# Side-chain swaps in an antibody Fv against a KTSC domain-containing protein

Target, a KTSC domain-containing protein from Acidobacteriota: MQRIPIPSKEITQVGYQERSETLEIKFEPGGVYHFFNVPADVFDGLMNAASKEGYYQSKIGRRFPCSRVG

Starting Fv, with heavy (HC) and light (LC) chains each numbered sequentially: VH: EVQLVQSGAEVKKPGESLKISCKGSGYDFASSTIGWVRQMPGKGLEWMGDIALFDDQIYYSEKFKVQVTISADKSISTAYLQWSSLKASDTAMYYCARLDFKKSFGFAYWGQGTLVTVSS VL: DIVMTQTPLSLSVTPGQPASISCRSSQSVTDRGGLTRLHWYLQKPGQSPQLLIYEASYRNEGVPDRFSGSGSGTDFTLKISRVEAEDVGVYYCMQAHSLPWTFGQGTKVEIK

The two are predicted to dock like this:
């Protein structure tokens, strides 16, 4: 899965594979995490949010199965 | 530097109302999550609830849901914990803490605590 | 609610000796994706709690490497390889897997 840089201080790279509904997030400082069963509209919401960190905390971080991959 | 500064100690009587505060600085308060933790005298820690400031999403522990109100004023970077009618059993230390989303919502930054004493 | 059970509840340690604290959860605190949402805190006398270990095994910033965490599923351990005077206080485990977040009852560590 390929990540792209985003203009945010603590969430710096995001990747999404729509077919598998898998979201990948790189934290700074921190690791890389996979979130599973993430619908495309949640990913679109993250990319359009004024605060990536705020959206993550409210809509993603406690709502989807997750693994740490880096 | 991330700091959480809480309002001062309170001595109250049963039936009185109280609102205590937690002011954050050194980070983007409006994009954070602030939790409240109770510690009764000589006892352990209890999660009371938290507020995600991005959209004001609040989660309460069911134990505390009808006893307290969690709120915030983002314009002054302040979170609140409020009782409409205090009981003697509300005597405790109350901590606010910023949850670190990068650390699986661990409580990474803590206020100094507000001691609330409720007695006749 | 996930019940977190710590053993022992009190521990008296000779300076320089190791210490080990167990935390057991009533249900798995490992996410279906494999992430373990288990954290450890230290509350030194008269102070606010501080985060020591997050996600079962990762040290928080500034935490000395004599502290280590391990475990998965329901069974977790915090180890201090060489206890120092500054390590006295009450240690708590906490799960952030399922609301409500719950803490263990605490383990008081003292120097003898």
């Amino acid at each position: 899965m390929q990540r792209i840089p985003i203009p945010s201080k603590e969430i710096t790279q995001v990747g999404y594979q729509e077919r598998s509904e898998t979201l990948e997030i790189k934290f700074e400082p921190g690791g890389v995490y996979h979130f599973f069963n993430v619908p495309a509209d949640v990913f679109d919401g993250l990319m359009n949010a004024a605060s990536k960190e705020g959206y993550y905390q409210s809509k993603i971080g406690r709502r989807f199965p997750c693994s740490r991959v880096g | 530097e991330v700091q959480l500064v809480q309002s001062g100690a309170e001595v109250k009587k049963p039936g009185e109302s109280l609102k205590i505060s937690c002011k954050g600085s050194g980070y983007d308060f409006a994009s954070s999550t602030i939790g409240w933790v109770r510690q009764m005298p000589g006892k352990g820690l209890e999660w009371m609830g938290d507020i995600a400031l991005f959209d004001d999403q609040i989660y309460y522990s069911e134990k505390f849901k009808v006893q307290v109100t969690i709120s915030a004023d983002k314009s002054i970077s302040t979170a609140y914990l409020q009782w409409s009618s205090l009981k003697a059993s509300d005597t405790a230390m109350y901590y606010c803490a910023r949850l670190d989303f990068k650390k699986s919502f661990g409580f990474a930054y803590w206020g100094q605590g507000t001691l609330v004493t409720v007695s006749s | 609610d996930i019940v977190m059970t710590q053993t022992p509840l009190s521990l008296s340690v000779t300076p320089g000796q190791p210490a080990s604290i167990s935390c057991r959860s009533s249900q798995s605190v490992t996410d279906r994706g494999g992430l373990t949402r288990l954290h450890w805190y230290l509350q030194k006398p008269g102070q606010s709690p501080q985060l020591l270990i997050y996600e079962a095994s990762y040290r928080n910033e500034g935490v000395p490497d004599r502290f280590s965490g391990s475990g998965s599923g329901t069974d977790f351990t915090l180890k201090i390889s060489r206890v120092e005077a500054e390590d006295v206080g009450v240690y708590y485990c906490m799960q952030a897997h399922s609301l409500p977040w719950t803490f263990g009852q605490g383990t008081k560590v003292e120097i003898k």

All structures and binding effects were predicted from computed models of the interface, not measured.

## Step 1. LC Tyr58Arg

LC Tyr58 in CDR-L2, which lay against target Arg68, was swapped for arginine. With Tyr58Arg in place, the binder roughly matched the starting design in predicted binding, and the swap was not kept. The arginine still rested on Arg68, but brought like charges together. The retained packing may have offset any repulsion.

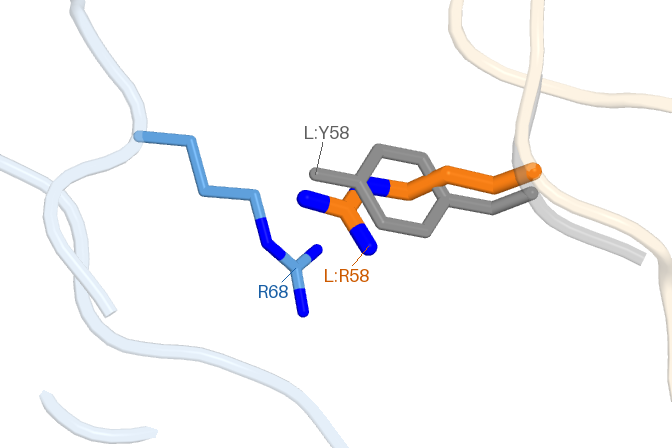
LC Tyr58Arg beside target Arg68, with the old side chain in gray, the new one in orange and the target in blue. Each close-up shows one of several predicted models, with close polar atoms joined by dashes; the description keeps to bonds found in a majority of the models.

## Step 2. LC Gly34Pro

LC Gly34 in CDR-L1, which grazed target Cys66, became proline. Per the model, Gly34Pro probably lowered affinity, so the parent sequence stood. The proline only brushed target Arg68. LC Asp31 lost its hydrogen bond to the target Cys66 backbone, LC Arg32 shifted from target Pro65 to Phe36, and HC Arg98 lost its salt bridge to target Glu10. Proline restricts backbone geometry and may have distorted the loop.

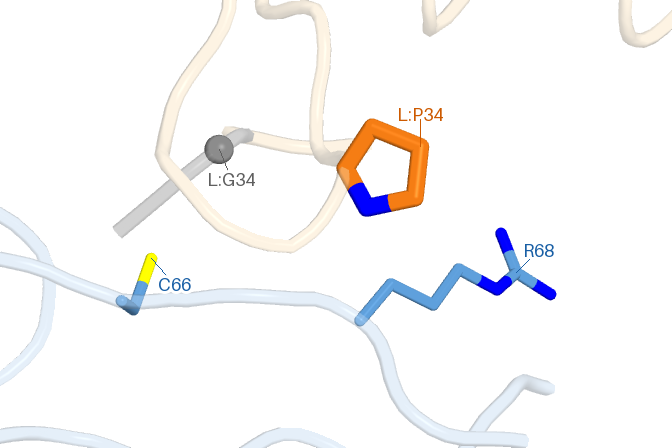
LC Gly34Pro with target Cys66 and Arg68.

## Step 3. HC Ser31Tyr

Tyrosine replaced HC Ser31 in CDR-H1, which hydrogen-bonded to target Ser51 and, through its backbone, to target Gln57. Predicted affinity for the variant went down, and it was discarded. Tyrosine kept the backbone bond but merely leaned on Ser51, while HC Thr33 lost its own backbone bond to target Gln57. The larger side chain probably disturbed a closely fitted polar network.

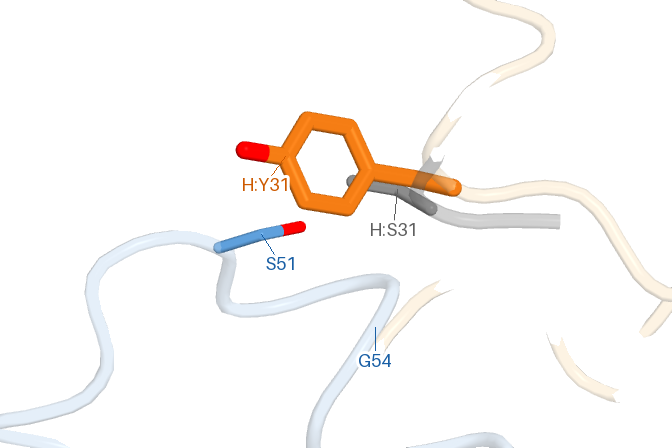
HC Ser31Tyr with target Ser51 and Gly54.

## Step 4. HC Phe101Thr

HC Phe101 in CDR-H3, nestled among target Glu10, Ile11, Phe27, Glu53, Tyr56 and Gln57, was swapped for threonine. Relative to the parent sequence, Phe101Thr greatly weakened the modelled association and was dropped. The variant could not be placed reliably on the target. A small polar side chain presumably could not fill the partly hydrophobic pocket that the ring had occupied.

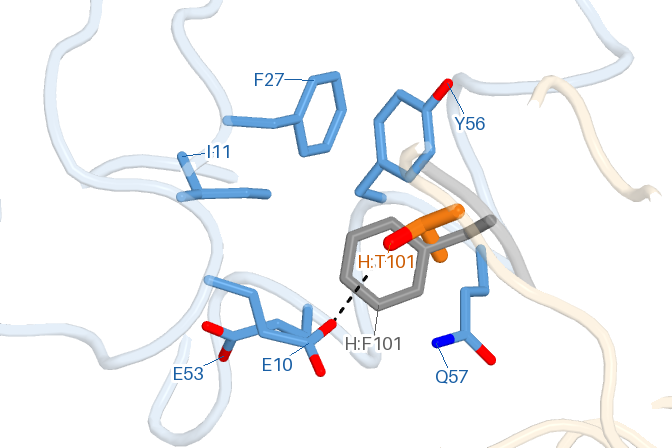
HC Phe101Thr among target Glu10, Ile11, Phe27, Glu53, Tyr56 and Gln57.

## Step 5. LC Asp31Tyr and LC Leu99Met

This step paired LC Asp31Tyr in CDR-L1 with LC Leu99Met in CDR-L3. The aspartate had contacted target Pro65 and hydrogen-bonded to the Cys66 backbone, whereas the leucine scarcely reached target Arg62. In predicted binding, the variant was severely impaired, and neither swap was kept.

The tyrosine covered Pro65 and Cys66 without the hydrogen bond, and the methionine packed against Arg62. Despite some added HC packing, the backbone bond from LC Leu35 to target Cys66 disappeared, as did the LC Arg32 contact with Pro65 and the HC Arg98 salt bridge. Disrupted CDR-L1 anchoring was a plausible cause, although neither swap was tested alone.

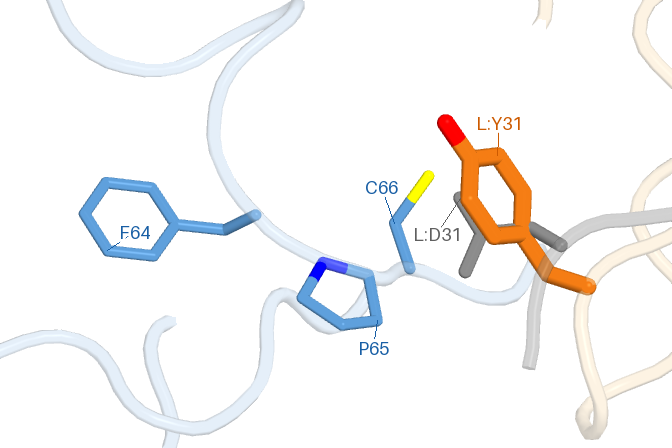
LC Asp31Tyr with target Phe64, Pro65 and Cys66.

## Step 6. LC Gly33Arg

LC Gly33 in CDR-L1, in marginal contact with target Phe36, Pro65, Cys66 and Ser67, became arginine. The substitution was about neutral with respect to predicted affinity and was not adopted. Arginine packed against Phe36, Pro65 and Cys66, and HC Phe105 reached target Tyr56, but HC Arg98 lost its salt bridge to target Glu10. These changes may have cancelled out.

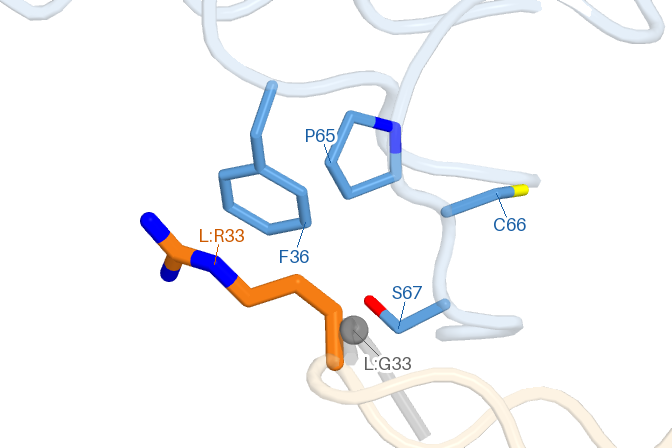
LC Gly33Arg with target Phe36, Pro65, Cys66 and Ser67.

## Step 7. HC Gln57Glu and LC Trp101Phe

HC Gln57 in CDR-H2, which skimmed target Ser58 and Arg63, became glutamate, and LC Trp101 in CDR-L3, which rested on target Arg62, became phenylalanine. With both swaps in place, the binder was predicted to perform much like the parent sequence, which was retained. Glutamate formed a hydrogen bond to Ser58 and a salt bridge with Arg63, while phenylalanine preserved the Arg62 contact. Desolvation of the new charge, or the smaller ring, could have offset the polar gains.

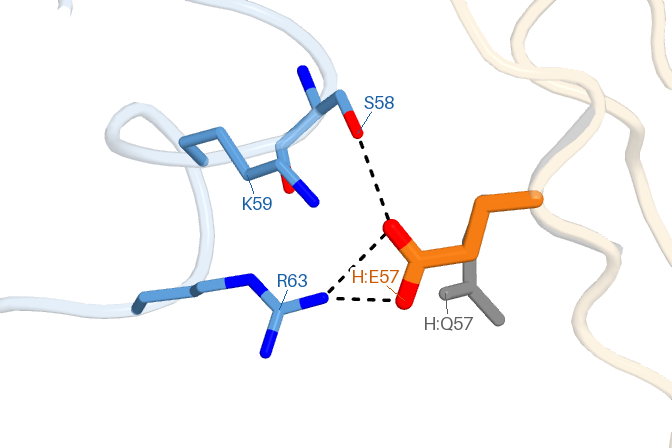
HC Gln57Glu with target Ser58, Lys59 and Arg63.

## Step 8. LC Gly33Ala

LC Gly33, at the fringe of target Phe36, Pro65, Cys66 and Ser67, was next swapped for alanine. Per the model, Gly33Ala probably boosted affinity, and it entered the parent sequence. Alanine packed against Phe36, Pro65 and Cys66 as arginine had, but the HC Arg98 salt bridge survived. A methyl group apparently sufficed for this largely nonpolar patch, without the cost of a long charged chain. HC Phe105 also gained contact with target Tyr56, though that had occurred in unimproved variants too.

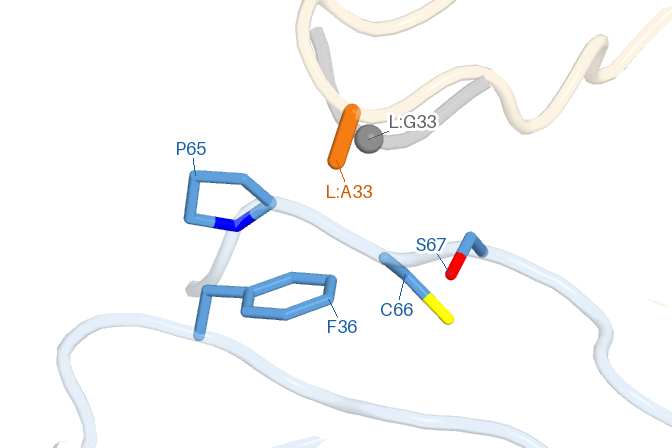
LC Gly33Ala with target Phe36, Pro65, Cys66 and Ser67.

## Step 9. HC Phe54Tyr

HC Phe54 in CDR-H2, which lay across target Ser51, Gly54 and Tyr55, became tyrosine. Predicted affinity went up, and the swap was carried forward. The ring touched the same residues, so the contacts did not explain the gain. The hydroxyl may have suited a partly solvent-exposed site.

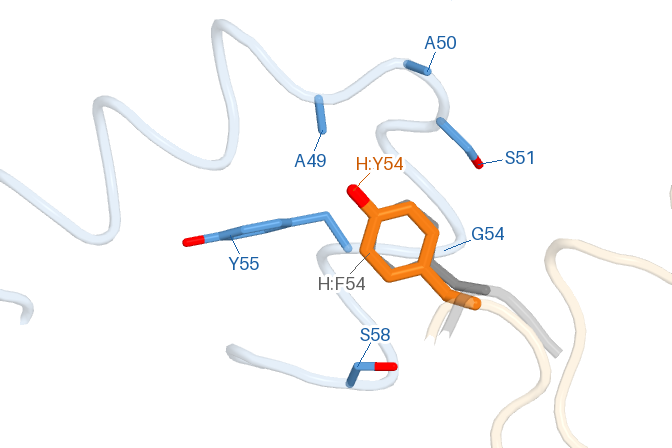
HC Phe54Tyr with target Ser51, Gly54, Tyr55 and their neighbours.

## Step 10. HC Phe101Lys and LC Trp101Thr

Lysine replaced HC Phe101, which occupied the pocket around target Ile11, Phe27 and Tyr56, and threonine replaced LC Trp101, which lay on target Arg62. Relative to the parent sequence, the pair sharply weakened the computed association and was rejected. No dependable binding geometry emerged. Losing both aromatic surfaces and introducing a charge at the pocket were likely liabilities, but their shares could not be separated.

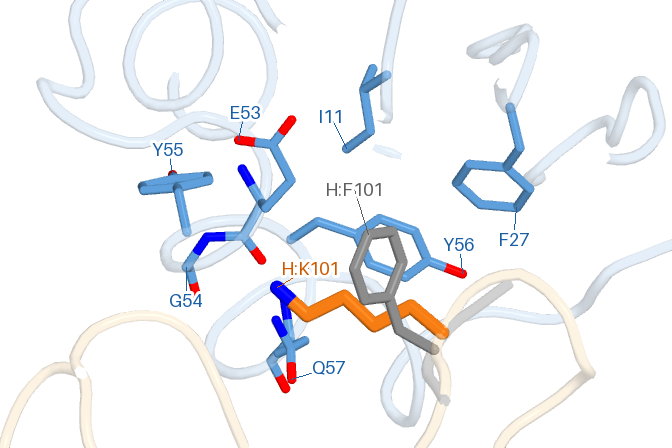
HC Phe101Lys, laid onto the parent pose, with target residues including Ile11, Phe27, Glu53 and Tyr56.

## Step 11. HC Lys102Phe

HC Lys102 in CDR-H3, which packed against target Glu10 and Phe27 and formed a salt bridge with Glu10, was swapped for phenylalanine. Modelled binding was heavily impaired, so lysine stayed. The ring touched both residues but could not form the salt bridge, and HC Phe105 lost contact with target Gln57. Charge pairing seemed to matter more here than added hydrophobic surface.

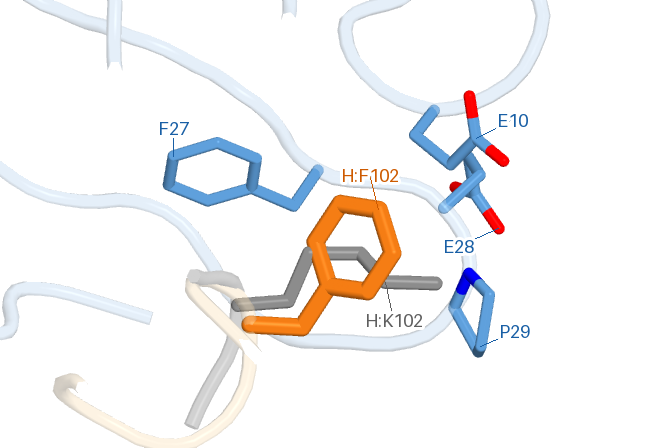
HC Lys102Phe with target Glu10, Phe27, Glu28 and Pro29.

## Step 12. HC Ser31Tyr and LC Leu35Tyr

Tyrosines replaced HC Ser31, which hydrogen-bonded to target Ser51 and Gln57, and LC Leu35 in CDR-L1, which contacted target Tyr33 and Cys66 and shared a backbone hydrogen bond with the latter. The double substitution greatly reduced predicted affinity and was set aside. The complex was too uncertain for contacts to be assigned. Ser31Tyr alone had cost less in an earlier parent sequence, suggesting that bulk at LC position 35 added to the damage.

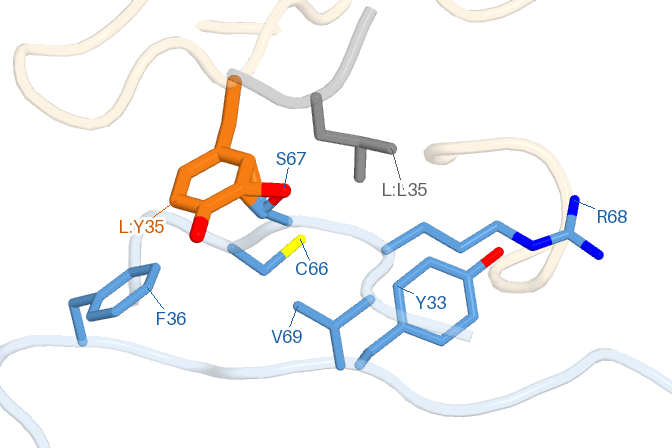
LC Leu35Tyr with target residues including Tyr33, Phe36, Cys66 and Arg68.

## Step 13. HC Gln57Glu

HC Gln57, which in the current parent sequence hydrogen-bonded to target Arg63, was swapped for glutamate on its own. With Gln57Glu in place, predicted binding roughly matched that of the parent sequence, and glutamine remained. A salt bridge to Arg63 replaced the hydrogen bond. Competition from water may have left this ion pair with little net benefit.

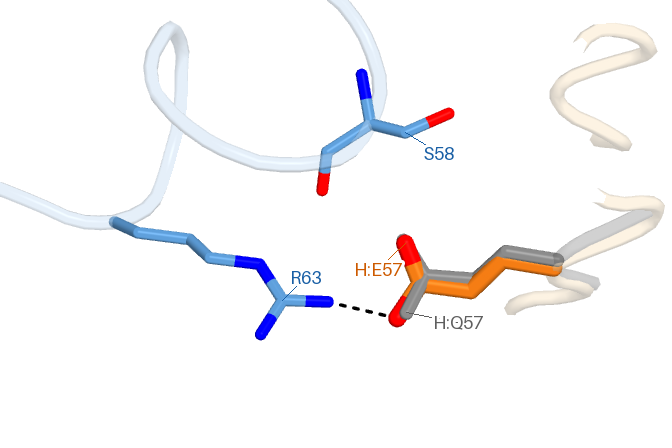
HC Gln57Glu with target Ser58 and Arg63.

## Step 14. HC Tyr54Asp

HC Tyr54, which covered target Ser51, Gly54 and Tyr55, became aspartate. Per the model, Tyr54Asp probably lowered affinity by a wide margin, and tyrosine was retained. The variant had no trustworthy placement on the target. Together with step 9, this suggested that the helix surface at target Gly54 suited a broad ring far better than a short charged group.

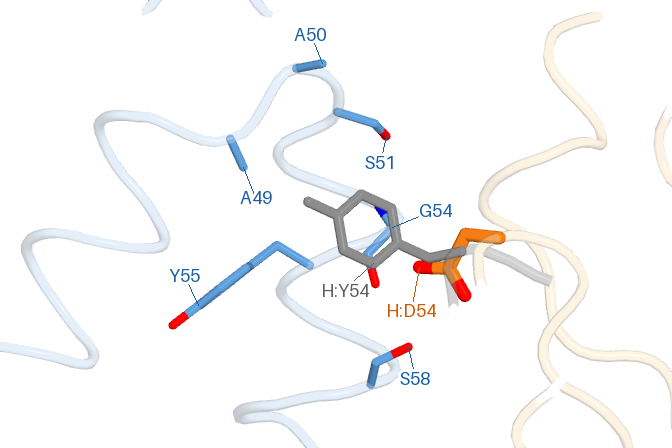
HC Tyr54Asp, laid onto the parent pose, with target Ser51, Gly54, Tyr55 and their neighbours.

## Step 15. HC Ala52Ile and HC Gln57Leu

In CDR-H2, HC Ala52, which just reached target Ser58, became isoleucine, and HC Gln57, which hydrogen-bonded to target Arg63, became leucine. Predicted affinity for the variant rose, and both swaps were kept. Isoleucine packed against target Gln57 and Ser58, while leucine lost the hydrogen bond and only grazed Ser58 and Arg63. HC Lys102 gained contact with target Pro29, and HC Tyr59 ceased to pack against target Arg62. Better filling of space by isoleucine was a plausible reason, but neither swap was isolated.

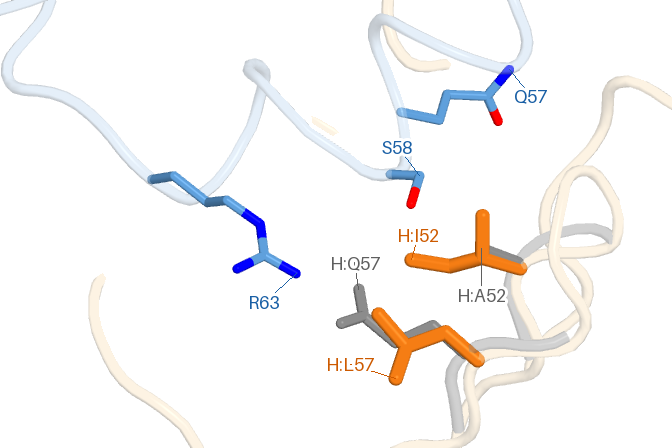
HC Ala52Ile and HC Gln57Leu with target Gln57, Ser58 and Arg63.

## Final design and the target's preferences

The best design carried LC Gly33Ala, HC Ala52Ile, HC Phe54Tyr and HC Gln57Leu. Its interface was modelled with confidence, and its predicted binding was far better than that of the starting Fv.

Final sequence: VH: EVQLVQSGAEVKKPGESLKISCKGSGYDFASSTIGWVRQMPGKGLEWMGDIILYDDLIYYSEKFKVQVTISADKSISTAYLQWSSLKASDTAMYYCARLDFKKSFGFAYWGQGTLVTVSS VL: DIVMTQTPLSLSVTPGQPASISCRSSQSVTDRAGLTRLHWYLQKPGQSPQLLIYEASYRNEGVPDRFSGSGSGTDFTLKISRVEAEDVGVYYCMQAHSLPWTFGQGTKVEIK

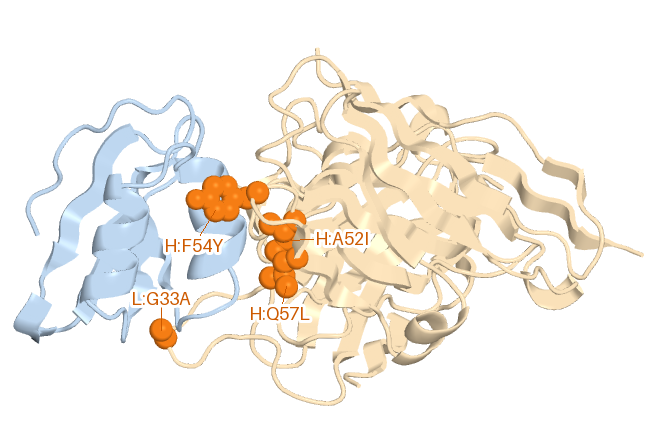
The final complex, with the target in pale blue, the binder in pale orange and the changed side chains as orange spheres.

The predictions favored aromatic anchors: phenylalanine at HC 101, in the pocket around target Ile11, Phe27 and Tyr56, and a ring at HC 54, preferably tyrosine, over target Gly54. They also favored lysine at HC 102 opposite target Glu10, a small hydrogen-bonding residue at HC 31, alanine at LC 33 and the aliphatic pair of HC Ile52 and Leu57.

The best model retained LC Asp31 and Leu35 bonded to the target Cys66 backbone, and surrounded target Arg62 with HC Asp50, HC Phe105 and LC Trp101, although none of these was varied alone.

The predictions argued against trading the anchor rings for polar or charged groups, removing the charge at HC 102, placing proline at LC 34, or putting bulky rings at the hydrogen-bonding positions tested in CDR-H1 and CDR-L1. An added salt bridge to target Arg63 brought no clear predicted gain.